The target is a flavin reductase from Chloroflexota.

Target sequence: MPPTMNQLVSVDPTAFRQVMRRFPTGVTLLTVRAGDAIHGMTANSFTSVSLDPVLVLVCIKKNSATHEFVSRAGYFAINILSDAQELVARRFAHQVASPADPFADLAYHAEATGAPILDDCIGFLDCRVVAAHDAGDHTIFVGEAHALGFGASREATPLLWLDGTYESLAR

Starting binder sequence: MLTPRQVELAKSVLAQAEAAGAPEEQIEAMRRVLEANARGEGEDIEQDYFDALIALSQYVEPGDDLEQ

Predicted structure:
Amino acid sequence: MPPTMNQLVSVDPTAFRQVMRRFPTGVTLLTVRAGDAIHGMTANSFTSVSLDPVLVLVCIKKNSATHEFVSRAGYFAINILSDAQELVARRFAHQVASPADPFADLAYHAEATGAPILDDCIGFLDCRVVAAHDAGDHTIFVGEAHALGFGASREATPLLWLDGTYESLAR
Amino acid sequence: MLTPRQVELAKSVLAQAEAAGAPEEQIEAMRRVLEANARGEGEDIEQDYFDALIALSQYVEPGDDLEQ
């Protein structure tokens, strides 16, 4: 490809995904409890929003089980994953086979909302939903942190998503 | 009564769960919810829907796309 100032492509989901693959993200496990049921989903559509109040957001596909869990519960937790937790990420992204209870072999506890907090995460935010904004085929859920802290892997290298693959920092 | 969005999700979950080989009893629970909703019958259809969704959730796409 000869050098150019820029290269326009069609605006469609395939091209969008190709561009977004060049933007590295961390990887989280989103967790939620609704009644006696718990649910988890691997997510990278997460970011900080505000320091006062302490807000984050996550984008969840409207036509999904996770959307129903978060909407019904009004809460969710974000568990930041280390590079030792790639298998957890793959399980909750349905990229590998999982047990009937995907939490059965995971150590977790509850803080403020009852959502599972992985004992061995890097860090977590346990949030109350304070807003839900329609955003095309997703909803932007804004959560206010009611608890936050670190897990046993606080000092671990984070799990990354880049170029459509899981990565870690060279260290 | 289920909202149109909930009906659409229930149908999608059912199709994915069938394709994934989910236990027939769990599949039937969601079918019963959709049938009851279509007839306007049942006292707590939304709770039955959520219970059925819980049972099938492991067989369906997660709802976030690492590719977005």

Every structure and binding outcome here is a prediction from computer modelling, not a measurement.

## Step 1: position 8

As for E to N at position 8, in the binder's first helix, predicted binding ends up about the same as for the starting design. E8 only grazes the target's N63, and N8 makes no consistent contact, so there is probably little to lose here. The swap is not kept.

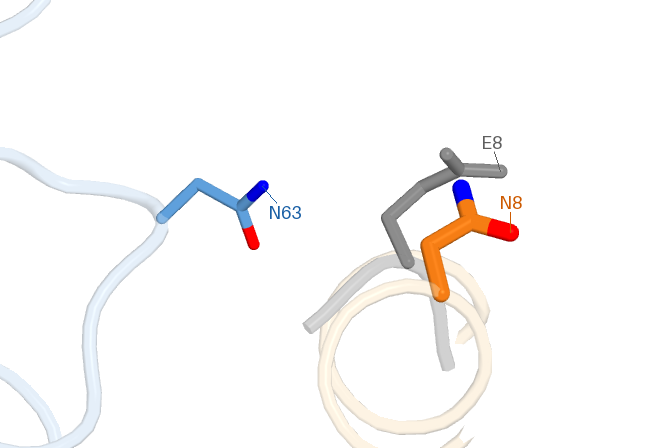
E to N at position 8 near target N63, with the old side chain in gray, the new one in orange and target residues in blue. Throughout, dashed lines are the polar contacts of just the one model drawn; the text follows the consensus of the predictions, so the two can differ.

## Step 2: positions 57 and 63

Compared with the best design so far, S to L at position 57 plus G to E at position 63 is predicted to bind about equally well. In helix 3, L57 rests on target A65, which S57 only brushed. In the binder's tail loop, G63's backbone hydrogen bond to target K61 gives way to bonds from E63 to target A65, T66 and H94. However, the binder's L53 loses target A65, and its V60 loses a bond to target H94. Gains and losses may cancel, and neither swap is kept.

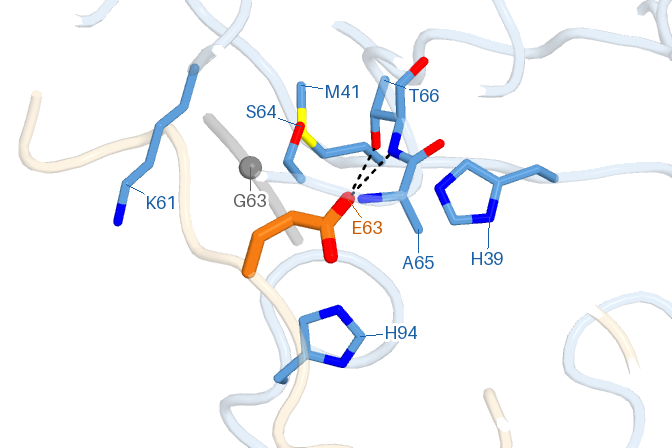
G to E at position 63, with target K61, S64, A65, T66 and H94.

## Step 3: positions 6 and 63

Swapping Q to V at position 6 and G to D at position 63 seems to hurt predicted binding. Beforehand, Q6 in helix 1 skims target E68, and G63 bonds to the backbone of target K61. The variant cannot be placed reliably on the target, so there are no new contacts to explain the result. Both swaps are dropped.

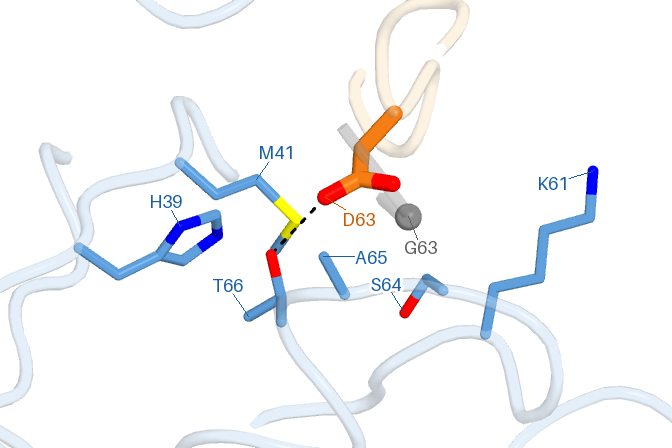
G to D at position 63, with target M41, K61, S64, A65 and T66.

## Step 4: position 67

Once E to A at position 67 is made, the binder is expected to hold the target about as before. In the tail, E67 lies against target R17 and forms a salt bridge with target R21, while A67 contacts target N44 instead. The binder's L66 loses much of its packing, but its D65 picks up target R17 and K61. The tail apparently has another, comparable way to sit. E67 stays.

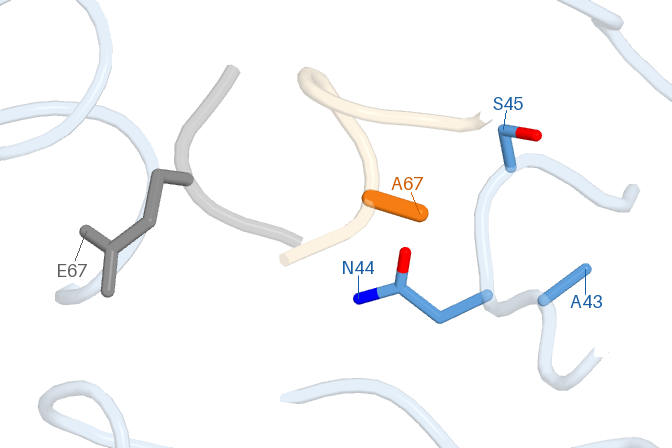
E to A at position 67 beside target A43, N44 and S45, with the old binder laid onto the new pose.

## Step 5: position 58

With Q to P at position 58, predicted binding comes out stronger than for the best design so far. At the end of helix 3, Q58 touches target A100 and hydrogen-bonds to its backbone. P58 keeps only the packing, and binder V60 loses its bond to target H94. Meanwhile, binder R5 reaches target K62 and binder Q6 bonds to target E68. Proline restricts the backbone, so it may help by changing how the binder sits. The swap is kept.

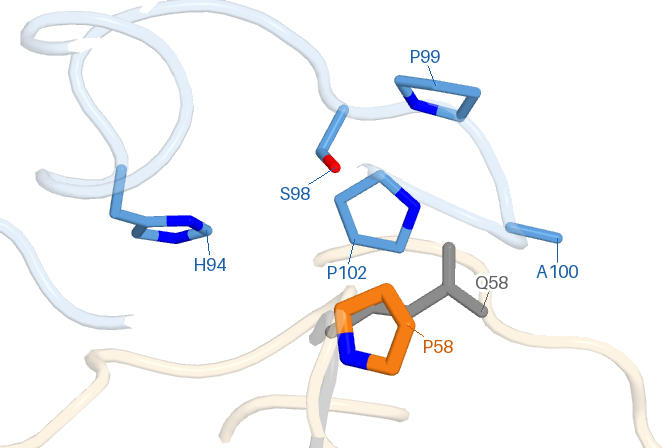
Q to P at position 58, with target H94, S98, P99, A100 and P102.

## Step 6: positions 9 and 64

A quick look at L to F at position 9 with D to S at position 64: the pair seems to help predicted binding. In helix 1, L9 covers target N63, S64 and E68, and the larger F9 extends that cover to A65. In the tail, the binder's new S64 keeps contact with target M41, adds A93, and bonds to the T42 backbone where D64 bonded to S45. Binder R5 also gains a salt bridge to target E68, although binder E67 loses its bridge to R21. Broader packing by the ring is a plausible reason, but either swap could be responsible. Both are carried forward.

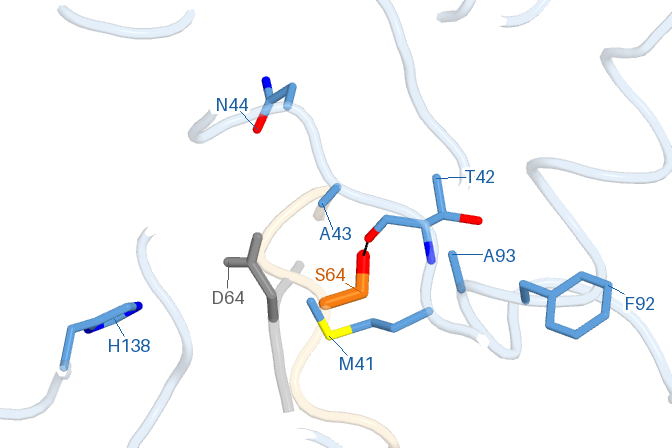
D to S at position 64, with target M41, T42, A43, N44 and A93.

## Step 7: positions 46 and 54

As for E to D at position 46 and I to A at position 54, both in helix 3, the binder ends up with far better predicted binding. E46 hardly reaches target R72, whereas the shorter D46 sits against it and forms a salt bridge. A54 gives up most of I54's packing on target A37 and F69. The binder's Q47 leaves R72 and bonds to the backbone of target A34 and D36. Removing bulk may let the helix settle more favorably, though the two effects cannot be separated. Both swaps are kept.

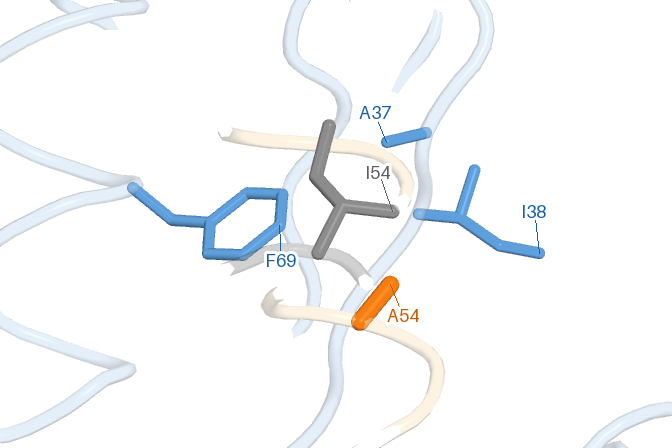
I to A at position 54, with target A37, I38 and F69.

## Step 8: positions 46 and 60

Against the best design so far, D to E at position 46 plus V to N at position 60 is predicted to bind worse. E46 retains the salt bridge to target R72, so that pairing does not strictly need aspartate. In the tail, V60's backbone bond to target H94 is replaced by bonds from N60 to the backbone of target N63 and A65. Binder Q6 loses its bond to target E68, and binder Q47 its bond to A34, which may outweigh the gains. Neither swap is kept.

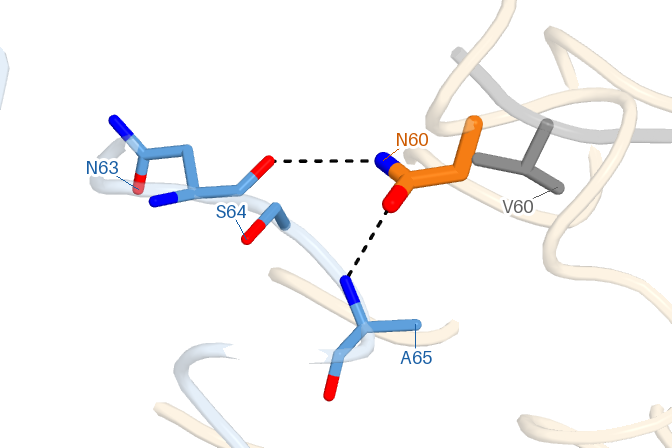
V to N at position 60, with target N63, S64 and A65.

## Step 9: positions 6 and 66

Changing Q to Y at position 6 and L to F at position 66 seems to hurt predicted binding badly. Y6 leans on target E68 without Q6's hydrogen bond. In the tail, L66 nestles among target T42, N44, W161 and Y166. F66 also reaches V27 and A43, but loses the backbone bond to W161. The extra packing may be a poor trade for those polar contacts. Both swaps are dropped.

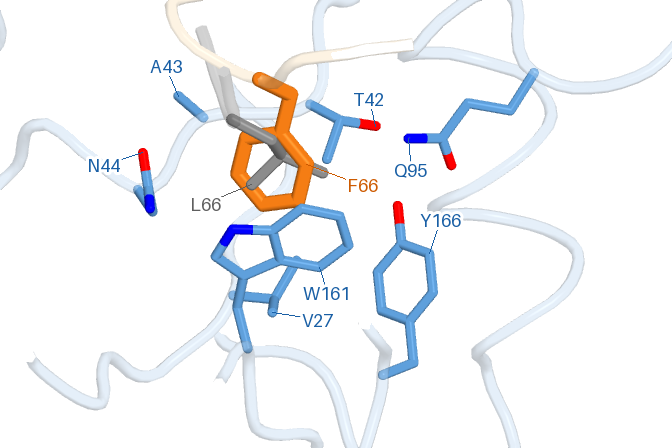
L to F at position 66, with target V27, T42, A43, N44, W161 and Y166.

## Step 10: positions 5 and 6

Once R to Q at position 5 and Q to E at position 6 go in, the binder is expected to hold the target far more loosely. Q5 has no lasting contact in place of R5's salt bridge to target E68. E6 puts a negative charge beside that same glutamate, where Q6 offered a hydrogen bond. It does pair with target R72, but binder D46 loses its packing there. Charge repulsion is a likely contributor, and neither swap is kept.

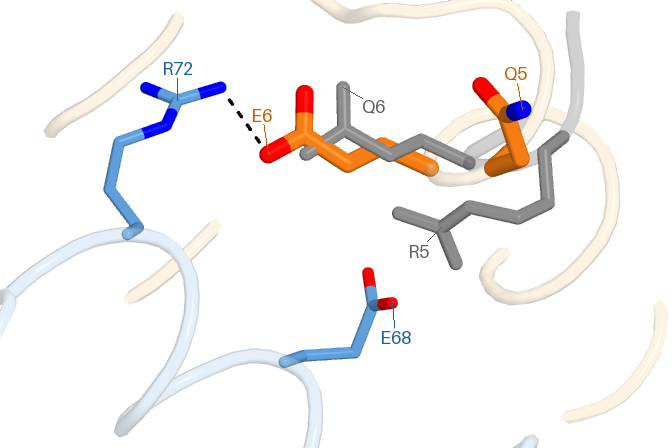
R to Q at position 5 and Q to E at position 6, with target E68 and R72.

## Step 11: positions 6 and 57

With Q to H at position 6 and S to N at position 57, predicted binding comes out far weaker than for the best design so far. N57 makes the same backbone bond to target H94 that S57 now makes. H6 scarcely reaches target E68, so Q6's hydrogen bond is gone, and binder R5 loses its salt bridge too. That points toward position 6 without proving it. Both swaps are dropped.

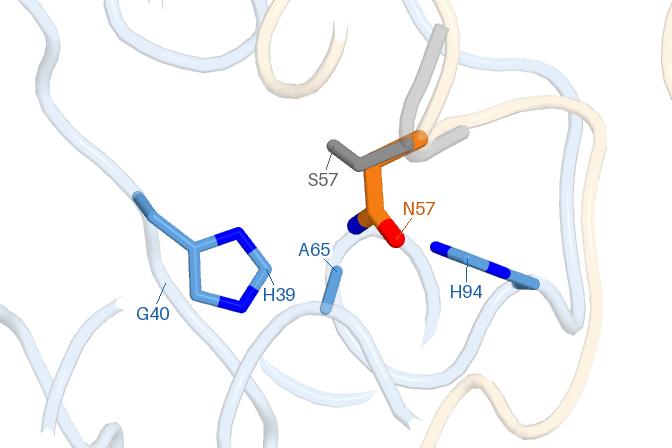
S to N at position 57, with target H39, G40, A65 and H94.

## Step 12: positions 53 and 68

A quick look at L to K at position 53 with Q to A at position 68: the pair seems very damaging to predicted binding. L53 in helix 3 sits on target A65, E68 and F69, while Q68, the binder's last residue, only brushes the target. No trustworthy pose emerges for the variant. A charged lysine on that partly hydrophobic patch is the likelier problem, but this is inferred from the old contacts alone. Neither swap is kept.

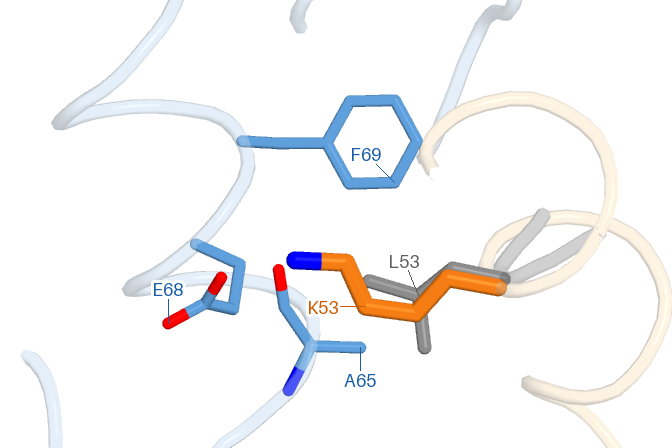
L to K at position 53 beside target A65, E68 and F69, with the variant laid onto the earlier design's pose.

## Step 13: position 51

As for D to N at position 51, predicted binding ends up about where it was. Both versions of this helix 3 residue just skim target D36 and A37, so its charge appears to matter little. D51 stays.

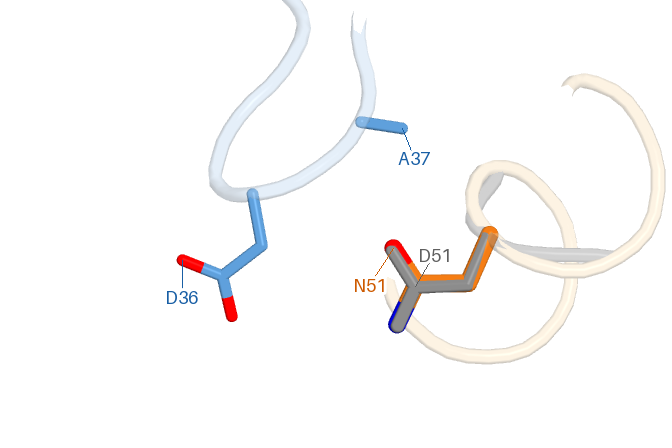
D to N at position 51, with target D36 and A37.

## Step 14: position 9

Measured against the best design so far in the model, F to Q at position 9 is predicted to bind far worse. Q9 bonds to the backbone of target S64 but gives up the ring's packing across N63, S64, A65 and E68. Binder Y49 also loses its hydrogen bond to target E68. This lone swap shows that F9 matters to the prediction, probably because its broad face covers the surface and supports neighboring contacts. F9 stays.

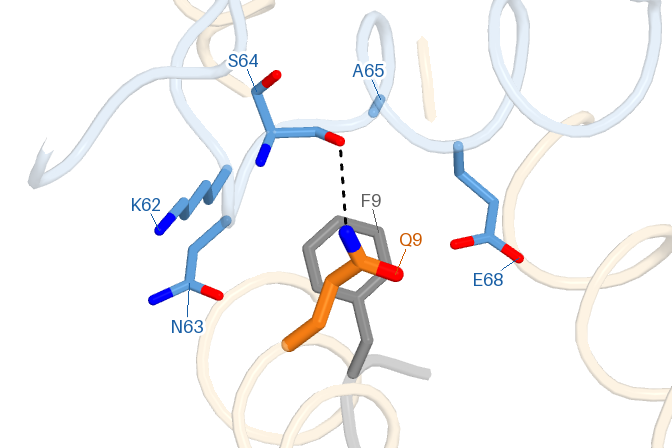
F to Q at position 9, with target K62, N63, S64, A65 and E68.

## Step 15: positions 9 and 68

Pairing F to Q at position 9 with Q to H at position 68 seems to hurt predicted binding severely. Q9 bonds to the target's S64 backbone and touches N63, but most of the ring's packing and binder Y49's bond to target E68 are again lost. H68 engages the target more than Q68 did, resting on F16 and bonding to H138. Those gains at the tail's tip evidently cannot make up for losing F9, and both swaps are dropped.

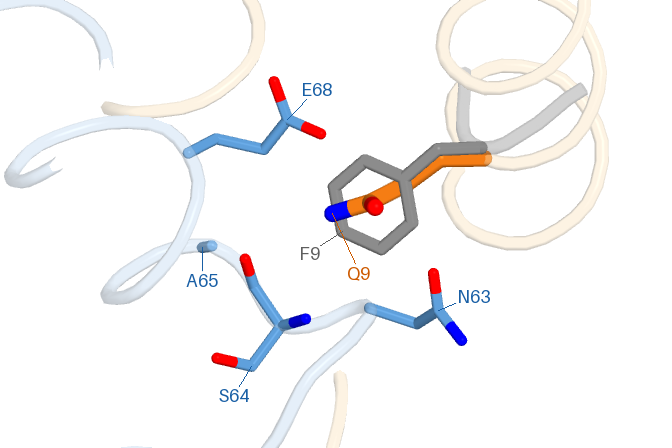
F to Q at position 9, with target N63, S64, A65 and E68.

## Step 16: positions 5 and 51

Once R to V at position 5 and D to L at position 51 are made, the binder is expected to bind about as before. V5 forfeits R5's salt bridge to target E68, while L51 settles onto target D36 and A37, which D51 only grazed. Either the bridge is dispensable or the new packing offsets its loss. Neither swap is kept.

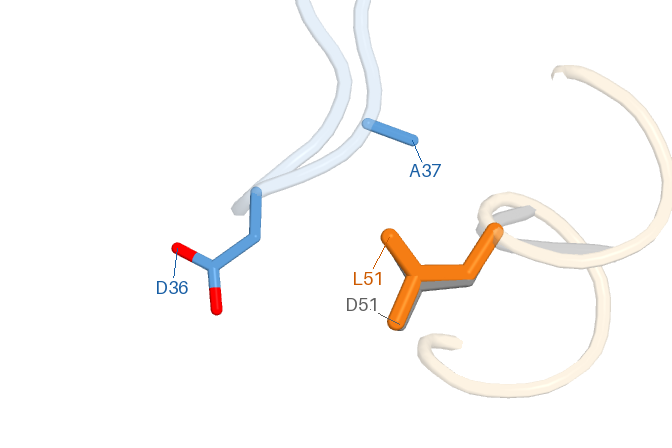
D to L at position 51, with target D36 and A37.

## The best design and what the predictions favor

The best design overall comes from step 7. It carries F9, D46, A54, P58 and S64, has a confidently modelled interface, and is predicted to bind far better than the start.

Final binder sequence: MLTPRQVEFAKSVLAQAEAAGAPEEQIEAMRRVLEANARGEGEDIDQDYFDALAALSPYVEPGSDLEQ

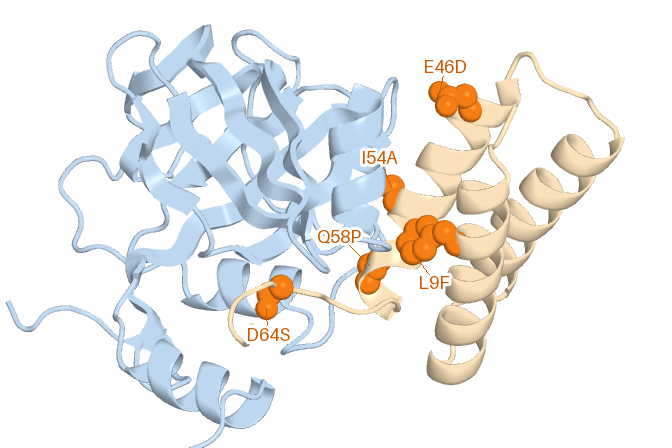
The whole final complex, with the target in pale blue, the binder in pale orange and the side chains that differ from the start as orange spheres.

The predictions favor hydrophobic cover over the target's N63 to F69 stretch, supplied by the binder's F9, F50 and L53. The evidence is clearest for a ring over glutamine at position 9, and a charge at 53 looks risky.

Around target E68, they favor hydrogen-bond donors such as the binder's Q6 and Y49. Every variant replacing Q6 is predicted to bind worse, though each carries a second swap, and an acid there looks especially unsuitable. Binder R5 appears more negotiable.

Along helix 3, the favored combination is aspartate at 46 facing target R72 with a small alanine at 54, leaving Q47 bonded to the backbone of the target's A34 to D36 turn. Proline at 58 helps the prediction on its own.

In the tail, the favored design has serine at 64, D65 bonding along target T42 to S45, and leucine at 66 against target W161 and Y166. A bulkier residue at 66 deserves caution, while the swaps at binder positions 8, 51 and 67 make little predicted difference. Above all, avoid trading the F9 packing or the hydrogen bonds around target E68 for extra contacts in the tail.